# Side-chain chemistry at a minibinder interface with a TonB C-terminal domain-containing protein

A site that mixes charged, polar and aromatic groups poses a problem of compensation: each polar group a binder covers gives up water, and the new contacts must repay that cost. The TonB C-terminal domain-containing protein from Hymenobacter presents such a surface, spread over strands, loops and a helix. All structures and outcomes described here are computed predictions, untested by experiment.

Target sequence: MKHFLLLCLLCCSLIAPAQKLRKTDTASGMMEKGTKVGVWEYYAYTRDGSQVITQKYDHSARKLLFFRPFDDVTYPVRTPPGAWARARVTHPVFFIGGDSELAVYMSKLNYPAAAQSQNVQGRVMVTITVDTLGHASNQQVLLGIGSGCDEEALRVARNLPDEWIPARIGSRAVESKIDLPFTFRLQGR

Starting minibinder, 67 residues: MTIEERLKEQLKDLVEEEELEKLIEEIKEDNDAGKVPDIVALAKEGRVKVIILPKGGLYSYHIIKLN

Predicted starting complex, target first:
């Protein structure tokens, strides 16, 4: 009886707080054991510094609830097994959390020693395929700058979290090819 | 509050004032030149990387601690 009650009290005392609010300049929402739960808001800023909600995503339901109006976009798209064709989408490809979240991962480039010694800098363009379930594949260098930068950009692109929201034409998800720019920039230049 | 002012507020505890002023000036120069700011600066502990991505009339910015 007493050991059972002690065990019950220890179990109650081991119940972690259910959820913790996380709020930063780029996002806010609830965390549970290191995982985003419930509805999160994601932010960007106007030139004058006003905060704007760009995306609301329910991480528990895995559902996009809000996105800002966007400029018209045209991608190579298809509805498998159909052929690729360029089309105007009614809903672009999103990364969950938007460009702010994506930028953290894309910024983790290791500057190649050869590129540093040769003063090589510029943008490497990597194309990726995002399927109708939001999974990325077929990462390829579309336009490179050499000296190891192309390989490094490709490495980062292949290691991006698989957290894409597919493009849509109307209500139908489509497979898309999108371009990701990786900037290699030497300090002081 | 402009993006530069927001960055100053976020960075003032991470970067010495002299280095912060250099960083903000570099960001302005990049913006004026039509470049995407992607700058590494010396911090009080290690380094920080500051990225400002323009898209659709909005900006996303990140301060990433490097060590």
């Amino acid at each position: 009886m007493k050991h059972f009650l002690l065990l019950c009290l220890l179990c109650c005392s081991l119940i972690a707080p259910a959820q913790k609010l996380r709020k930063t300049d780029t996002a806010s929402g609830m965390m549970e054991k290191g995982t985003k739960v419930g509805v999160w808001e994601y932010y960007a800023y106007t030139r004058d510094g006003s905060q704007v909600i760009t995306q609301k995503y329910d991480h528990s339901a895995r559902k996009l609830l809000f996105f800002r109006p966007f400029d018209d976009v045209t991608y190579p798209v298809r509805t498998p097994p159909g052929a690729w064709a360029r089309a105007r989408v009614t809903h672009p490809v999103f990364f969950i959390g938007g460009d702010s979240e994506l930028a953290v991962y894309m910024s983790k480039l290791n500057y190649p020693a050869a590129a540093q010694s040769q003063n090589v800098q510029g943008r490497v363009m990597v194309t990726i395929t995002v399927d109708t379930l939001g999974h990325a594949s077929n990462q390829q260098v579309l336009l490179g700058i050499g000296s190891g930068c192309d390989e490094e950009a490709l490495r980062v692109a292949r290691n991006l979290p698989d957290e894409w929201i597919p493009a849509r034409i109307g209500s139908r998800a489509v497979e898309s090819k999108i371009d990701l720019p990786f900037t290699f920039r030497l300090q002081g230049r | 509050m402009t993006i530069e002012e927001r960055l100053k507020e976020q960075l003032k505890d991470l970067v010495e004032e002299e280095e912060l002023e250099k960083l903000i000036e570099e960001i302005k120069e990049d913006n004026d030149a039509g470049k995407v700011p992607d700058i590494v600066a010396l911090a009080k502990e290690g380094r920080v990387k500051v990225i400002i991505l323009p898209k659709g009339g909005l900006y996303s910015y990140h301060i990433i601690k490097l060590n």

Each candidate carries one mutation in the binder and is compared with the template, the best design up to that point.

## The amino terminus and first helix

Met1→Gln alters a loop residue whose backbone hydrogen-bonds to that of target Gly49. Its predicted effect is to reduce binding relative to the template. No reliable pose emerges, and the original contact does not explain the loss, since glutamine offers the same backbone.

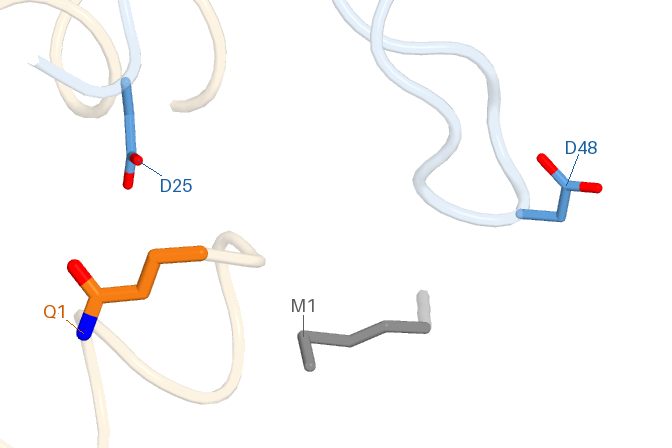
Met1→Gln overlaid on the template pose near target Asp25 and Asp48, with the old side chain gray, the new one orange and target residues blue. Only one of the repeated predictions is pictured each time, with dashes for its possible hydrogen bonds; the text counts only contacts that most of the models share.

Arg6→Ser shortens a first-helix side chain that lies against target Tyr45 and hydrogen-bonds to the target backbone at Gly49. Modelled against the target, the variant loses affinity. Its placement is uncertain, but serine is probably too short to reach either partner.

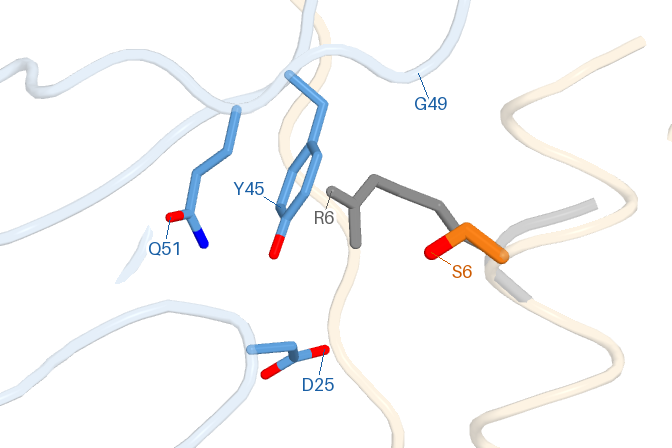
Arg6→Ser with target Asp25, Tyr45, Gly49 and Gln51.

Ile3→Glu puts a charge on another helical residue that touches target Tyr45. This candidate is predicted to be a poorer binder than the template. It finds no well-defined pose, perhaps because a carboxylate is a poor substitute for hydrocarbon beside an aromatic ring.

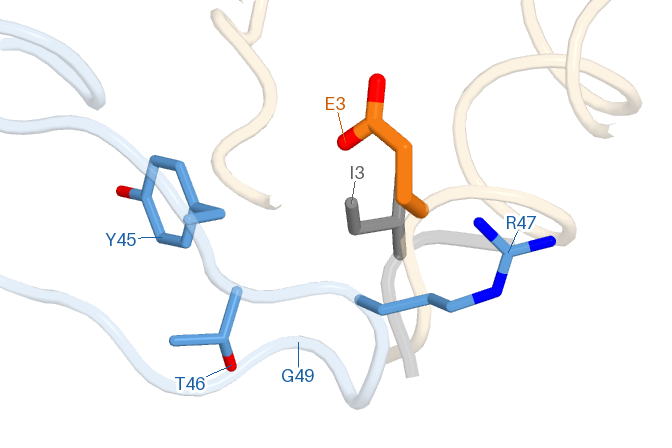
Ile3→Glu with target Tyr45, Thr46, Arg47 and Gly49.

## The third strand and the helical contacts with target Arg47

Ser60→Arg enlarges a third-strand residue that rests against target Ser100. The mutation is expected to leave the binder holding the target less tightly, so the starting design remains the template. The complex cannot be modelled confidently; a long cation may not fit where serine does.

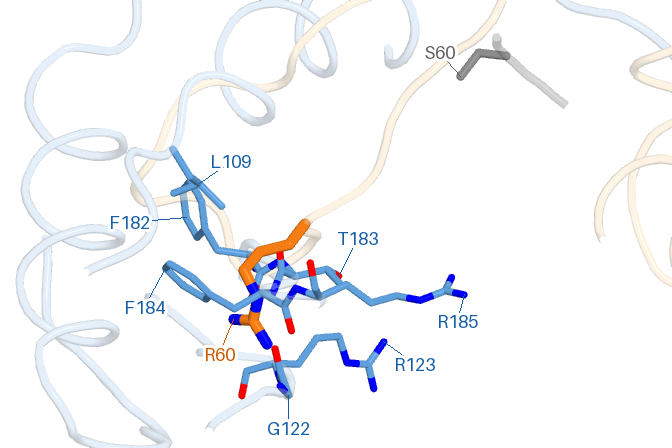
Ser60→Arg overlaid on the template pose, with target residues including Leu109, Arg123, Phe182 and Arg185.

Asn31→Leu replaces a second-helix amide that only grazes target Arg47. The computed outcome is a much more stable complex, and this candidate becomes the template. Leu31 settles against that arginine, plausibly because the methylene chain and flat guanidinium face offer surfaces that a nonpolar group can cover.

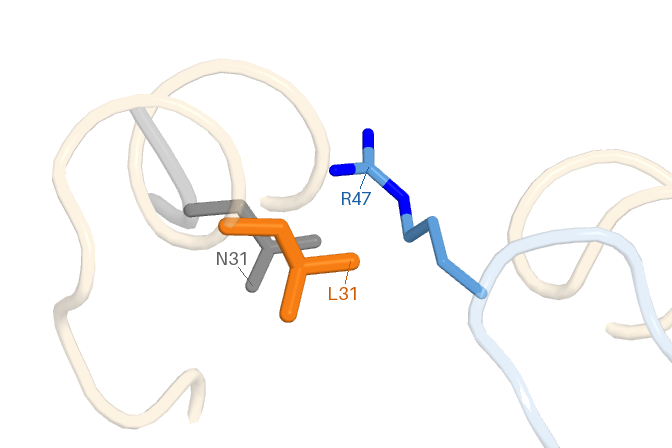
Asn31→Leu with target Arg47.

Ile64→Ala trims a third-strand residue in marginal contact with target Val104 and Ser107. The predicted effect is a sharp reduction in binding. No dependable pose remains. Such light contacts hardly explain the loss, and isoleucine may instead support the binder's own fold.

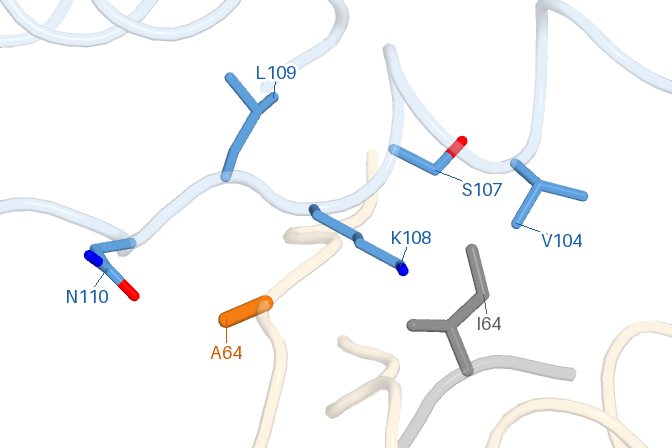
Ile64→Ala overlaid on the template pose, with target residues including Val104, Ser107 and Leu109.

Glu4→Gln neutralizes a first-helix residue that forms a salt bridge with target Arg47. Set against the target, the variant shows a loss in computed affinity. Glutamine merely brushes the arginine, and since its size is close to that of glutamate, the missing charge is the likely cause.

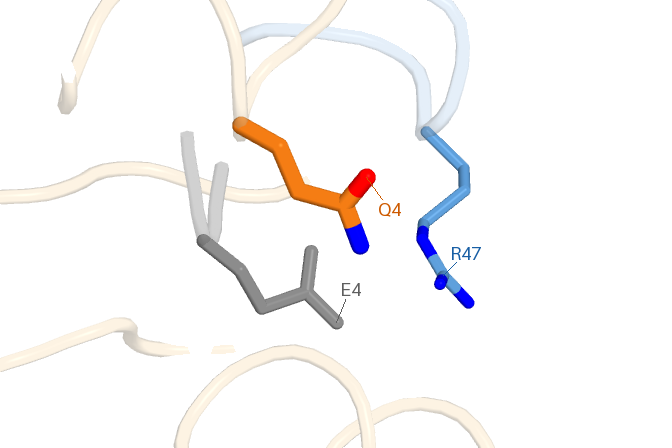
Glu4→Gln with target Arg47.

Tyr61→Ser removes a third-strand ring that leans on target Tyr45, in a residue that also hydrogen-bonds to target Asp25. The result is predicted to be a far poorer binder. Its pose is unresolved; serine keeps a hydroxyl but presumably lacks the necessary reach and packing surface.

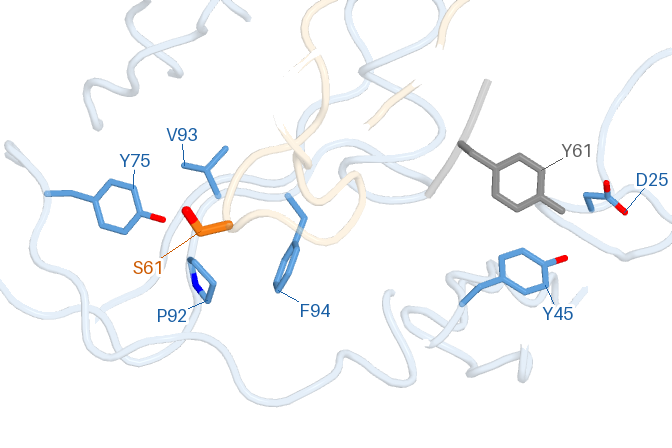
Tyr61→Ser overlaid on the template pose, with target residues including Asp25 and Tyr45.

Tyr59→Pro changes a residue on the same strand that contacts target Thr46 and Arg47 and shares a backbone hydrogen bond with target Tyr45. As modelled, it leaves the binder far less tightly bound, with no convincing pose. Proline has no amide hydrogen and distorts strands, so it probably disrupts the backbone pairing, although the lost ring may also matter.

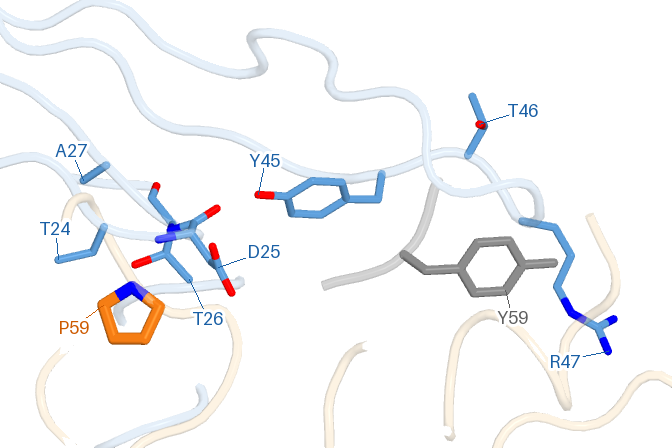
Tyr59→Pro overlaid on the template pose, with target residues including Tyr45, Thr46 and Arg47.

## The second helix and the target's arginines

Leu31→Asp places a carboxylate where leucine covers target Arg47. The predicted outcome is a greatly destabilized complex, and leucine stays. Aspartate still touches the arginine and even forms a salt bridge with it. Elsewhere, binder Asp38 gains bonds to target Arg123 and Thr183, while binder Asp30 loses its salt bridge to target Arg185. The new pairings may not repay the cost of desolvating aspartate and rearranging the interface.

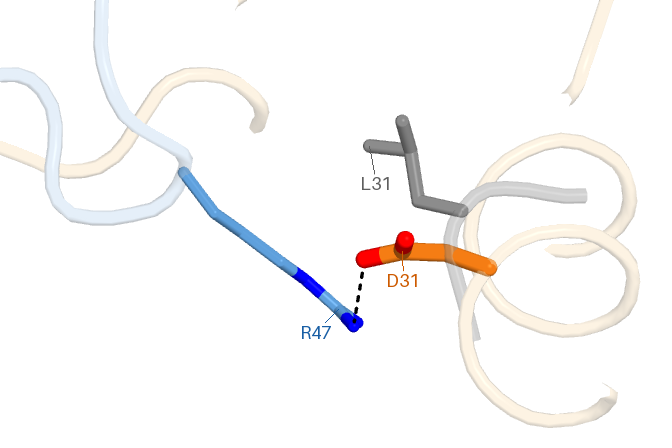
Leu31→Asp with target Arg47, the template overlaid on the candidate's pose.

Asp30→Leu exchanges the acid paired with target Arg185 for a hydrocarbon. It does essentially nothing to predicted binding and is not carried forward. Leucine scarcely reaches the arginine, which suggests that this salt bridge contributes little, as is common for ion pairs exposed to water.

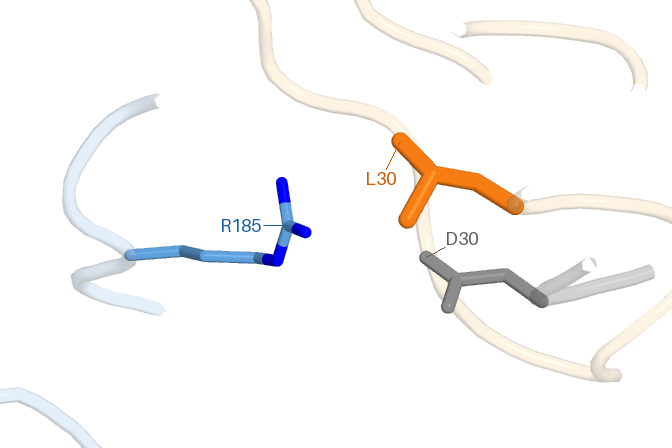
Asp30→Leu with target Arg185.

## The helices around target Tyr45 and Arg47

Arg6→Ser, now on the Leu31 template, again removes the arginine that touches target Tyr45 and bonds to the backbone of target Gly49. The variant registers a loss in modelled affinity. Ser6 makes no lasting contact, consistent with insufficient reach. Binder Ser60 also parts from target Ser100, while binder Lys55 meets target Phe70.

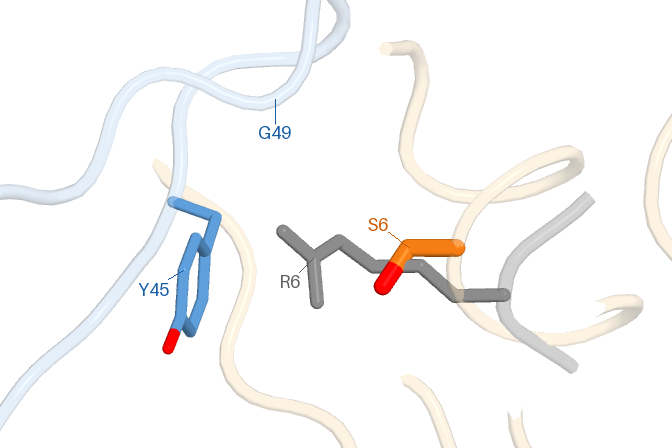
Arg6→Ser with target Tyr45 and Gly49.

Ile3→Phe enlarges a residue that, in this template, lies against target Thr46 and Arg47 and shares a backbone hydrogen bond with the latter. The candidate is predicted to be a better binder and becomes the template. Phe3 keeps both interactions with the arginine and trades target Thr46 for Tyr45, while binder Glu4 adds packing against target Arg47. A flat ring seems well suited to spanning the tyrosine and the arginine.

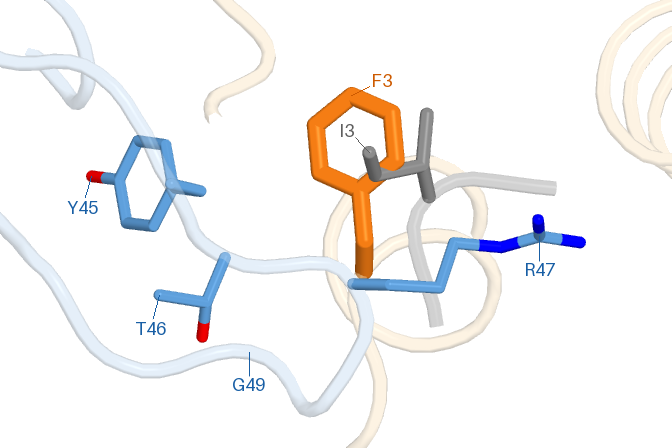
Ile3→Phe with target Tyr45, Thr46, Arg47 and Gly49.

Asp32→Leu removes a second-helix salt bridge to target Arg47. The binder is expected to hold the target about as tightly, and the template is unchanged. Leu32 only skims the arginine, binder Leu31 loses contact with it, and binder Asp38 loses a backbone hydrogen bond to target Gln187. A new salt bridge from binder Glu26 to target Arg185 may compensate.

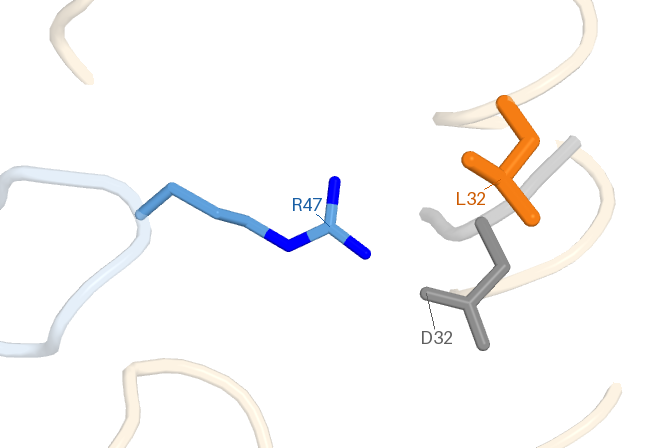
Asp32→Leu with target Arg47.

Phe3→Trp expands the ring that contacts target Tyr45 and Arg47. The computed outcome is severe destabilization of the complex. Trp3 touches the arginine and bonds to its backbone but loses the tyrosine. Binder Glu4 and Leu31 both let go of target Arg47, although binder Tyr59 gains a hydrogen bond to it. The indole appears too bulky to fit without displacing its neighbours.

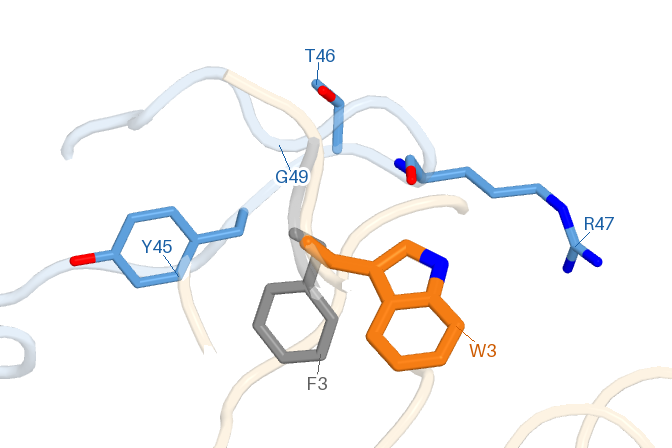
Phe3→Trp with target Tyr45, Thr46, Arg47 and Gly49.

Arg6→Lys keeps the charge of a residue that here has target partners in Tyr45 for packing, Asp25 for a salt bridge and the Gly49 backbone for a hydrogen bond. Its predicted effect is to improve binding greatly, and it enters the template. Lys6 retains only the packing. Binder Val36, Ile39 and Lys49 gain contact with target Thr183, Gln187 and Ser107 respectively, while binder Tyr61 releases target Asp25 and binder Asp38 releases target Gln187. The local contacts do not explain the gain; possibly the slimmer lysine lets the whole binder seat better.

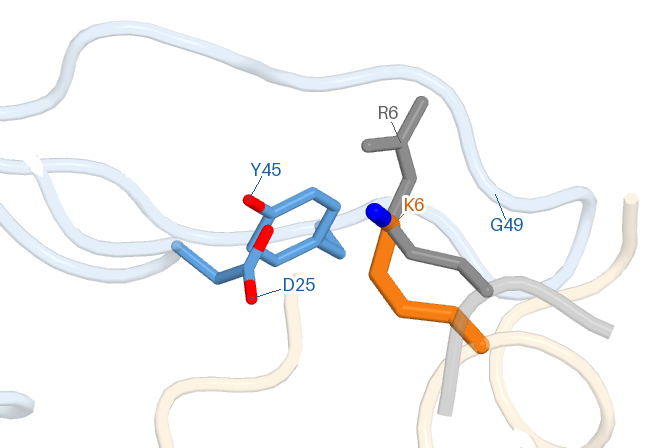
Arg6→Lys with target Asp25, Tyr45 and Gly49.

## The first strand

Leu42→Lys introduces a charge at a first-strand position with no persistent target contact. The variant shows lower predicted affinity and is set aside. Lys42 is likewise out of contact, but other interactions shift: binder Val36 and Ile39 lose their packing against the target, while binder Val40 and Ser60 gain some. The effect is presumably indirect, perhaps through the binder's own core.

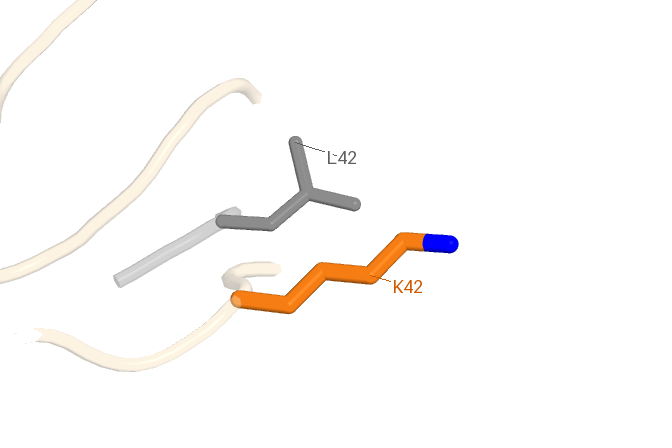
Leu42→Lys, with no target residue close enough to be drawn.

## What the site asks of a binder

The best design overall is Ile3→Phe + Arg6→Lys + Asn31→Leu, which has a confidently modelled interface and is predicted to bind far better than the start.

Final sequence: MTFEEKLKEQLKDLVEEEELEKLIEEIKEDLDAGKVPDIVALAKEGRVKVIILPKGGLYSYHIIKLN

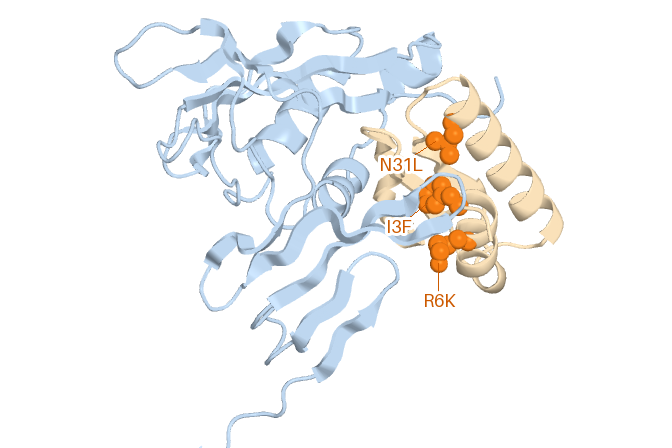
The final complex, with the target pale blue, the binder pale orange and the side chains that differ from the start as orange spheres.

The predictions favor a binder organized around target Tyr45 and Arg47. On the binder's helices, they prefer phenylalanine at position 3 to span both, an acid at 4 and leucine at 31 to engage the arginine, and lysine at 6 to reach the tyrosine. On its third strand, they favor keeping Tyr59 with its backbone pairing, a small residue at 60 and the ring of Tyr61. Binder Leu42 and Ile64 are also best retained, despite little or no target contact.

The changes to avoid are an acid or an oversized ring at binder position 3, serine at 6 or 61, proline at 59, arginine at 60 and, for unclear reasons, glutamine at 1. Charge pairing must be judged by position: the salt bridge from Glu4 appears to matter, those from Asp30 and Asp32 can each be spared, and at position 31 the predictions strongly favor nonpolar packing over another ion pair.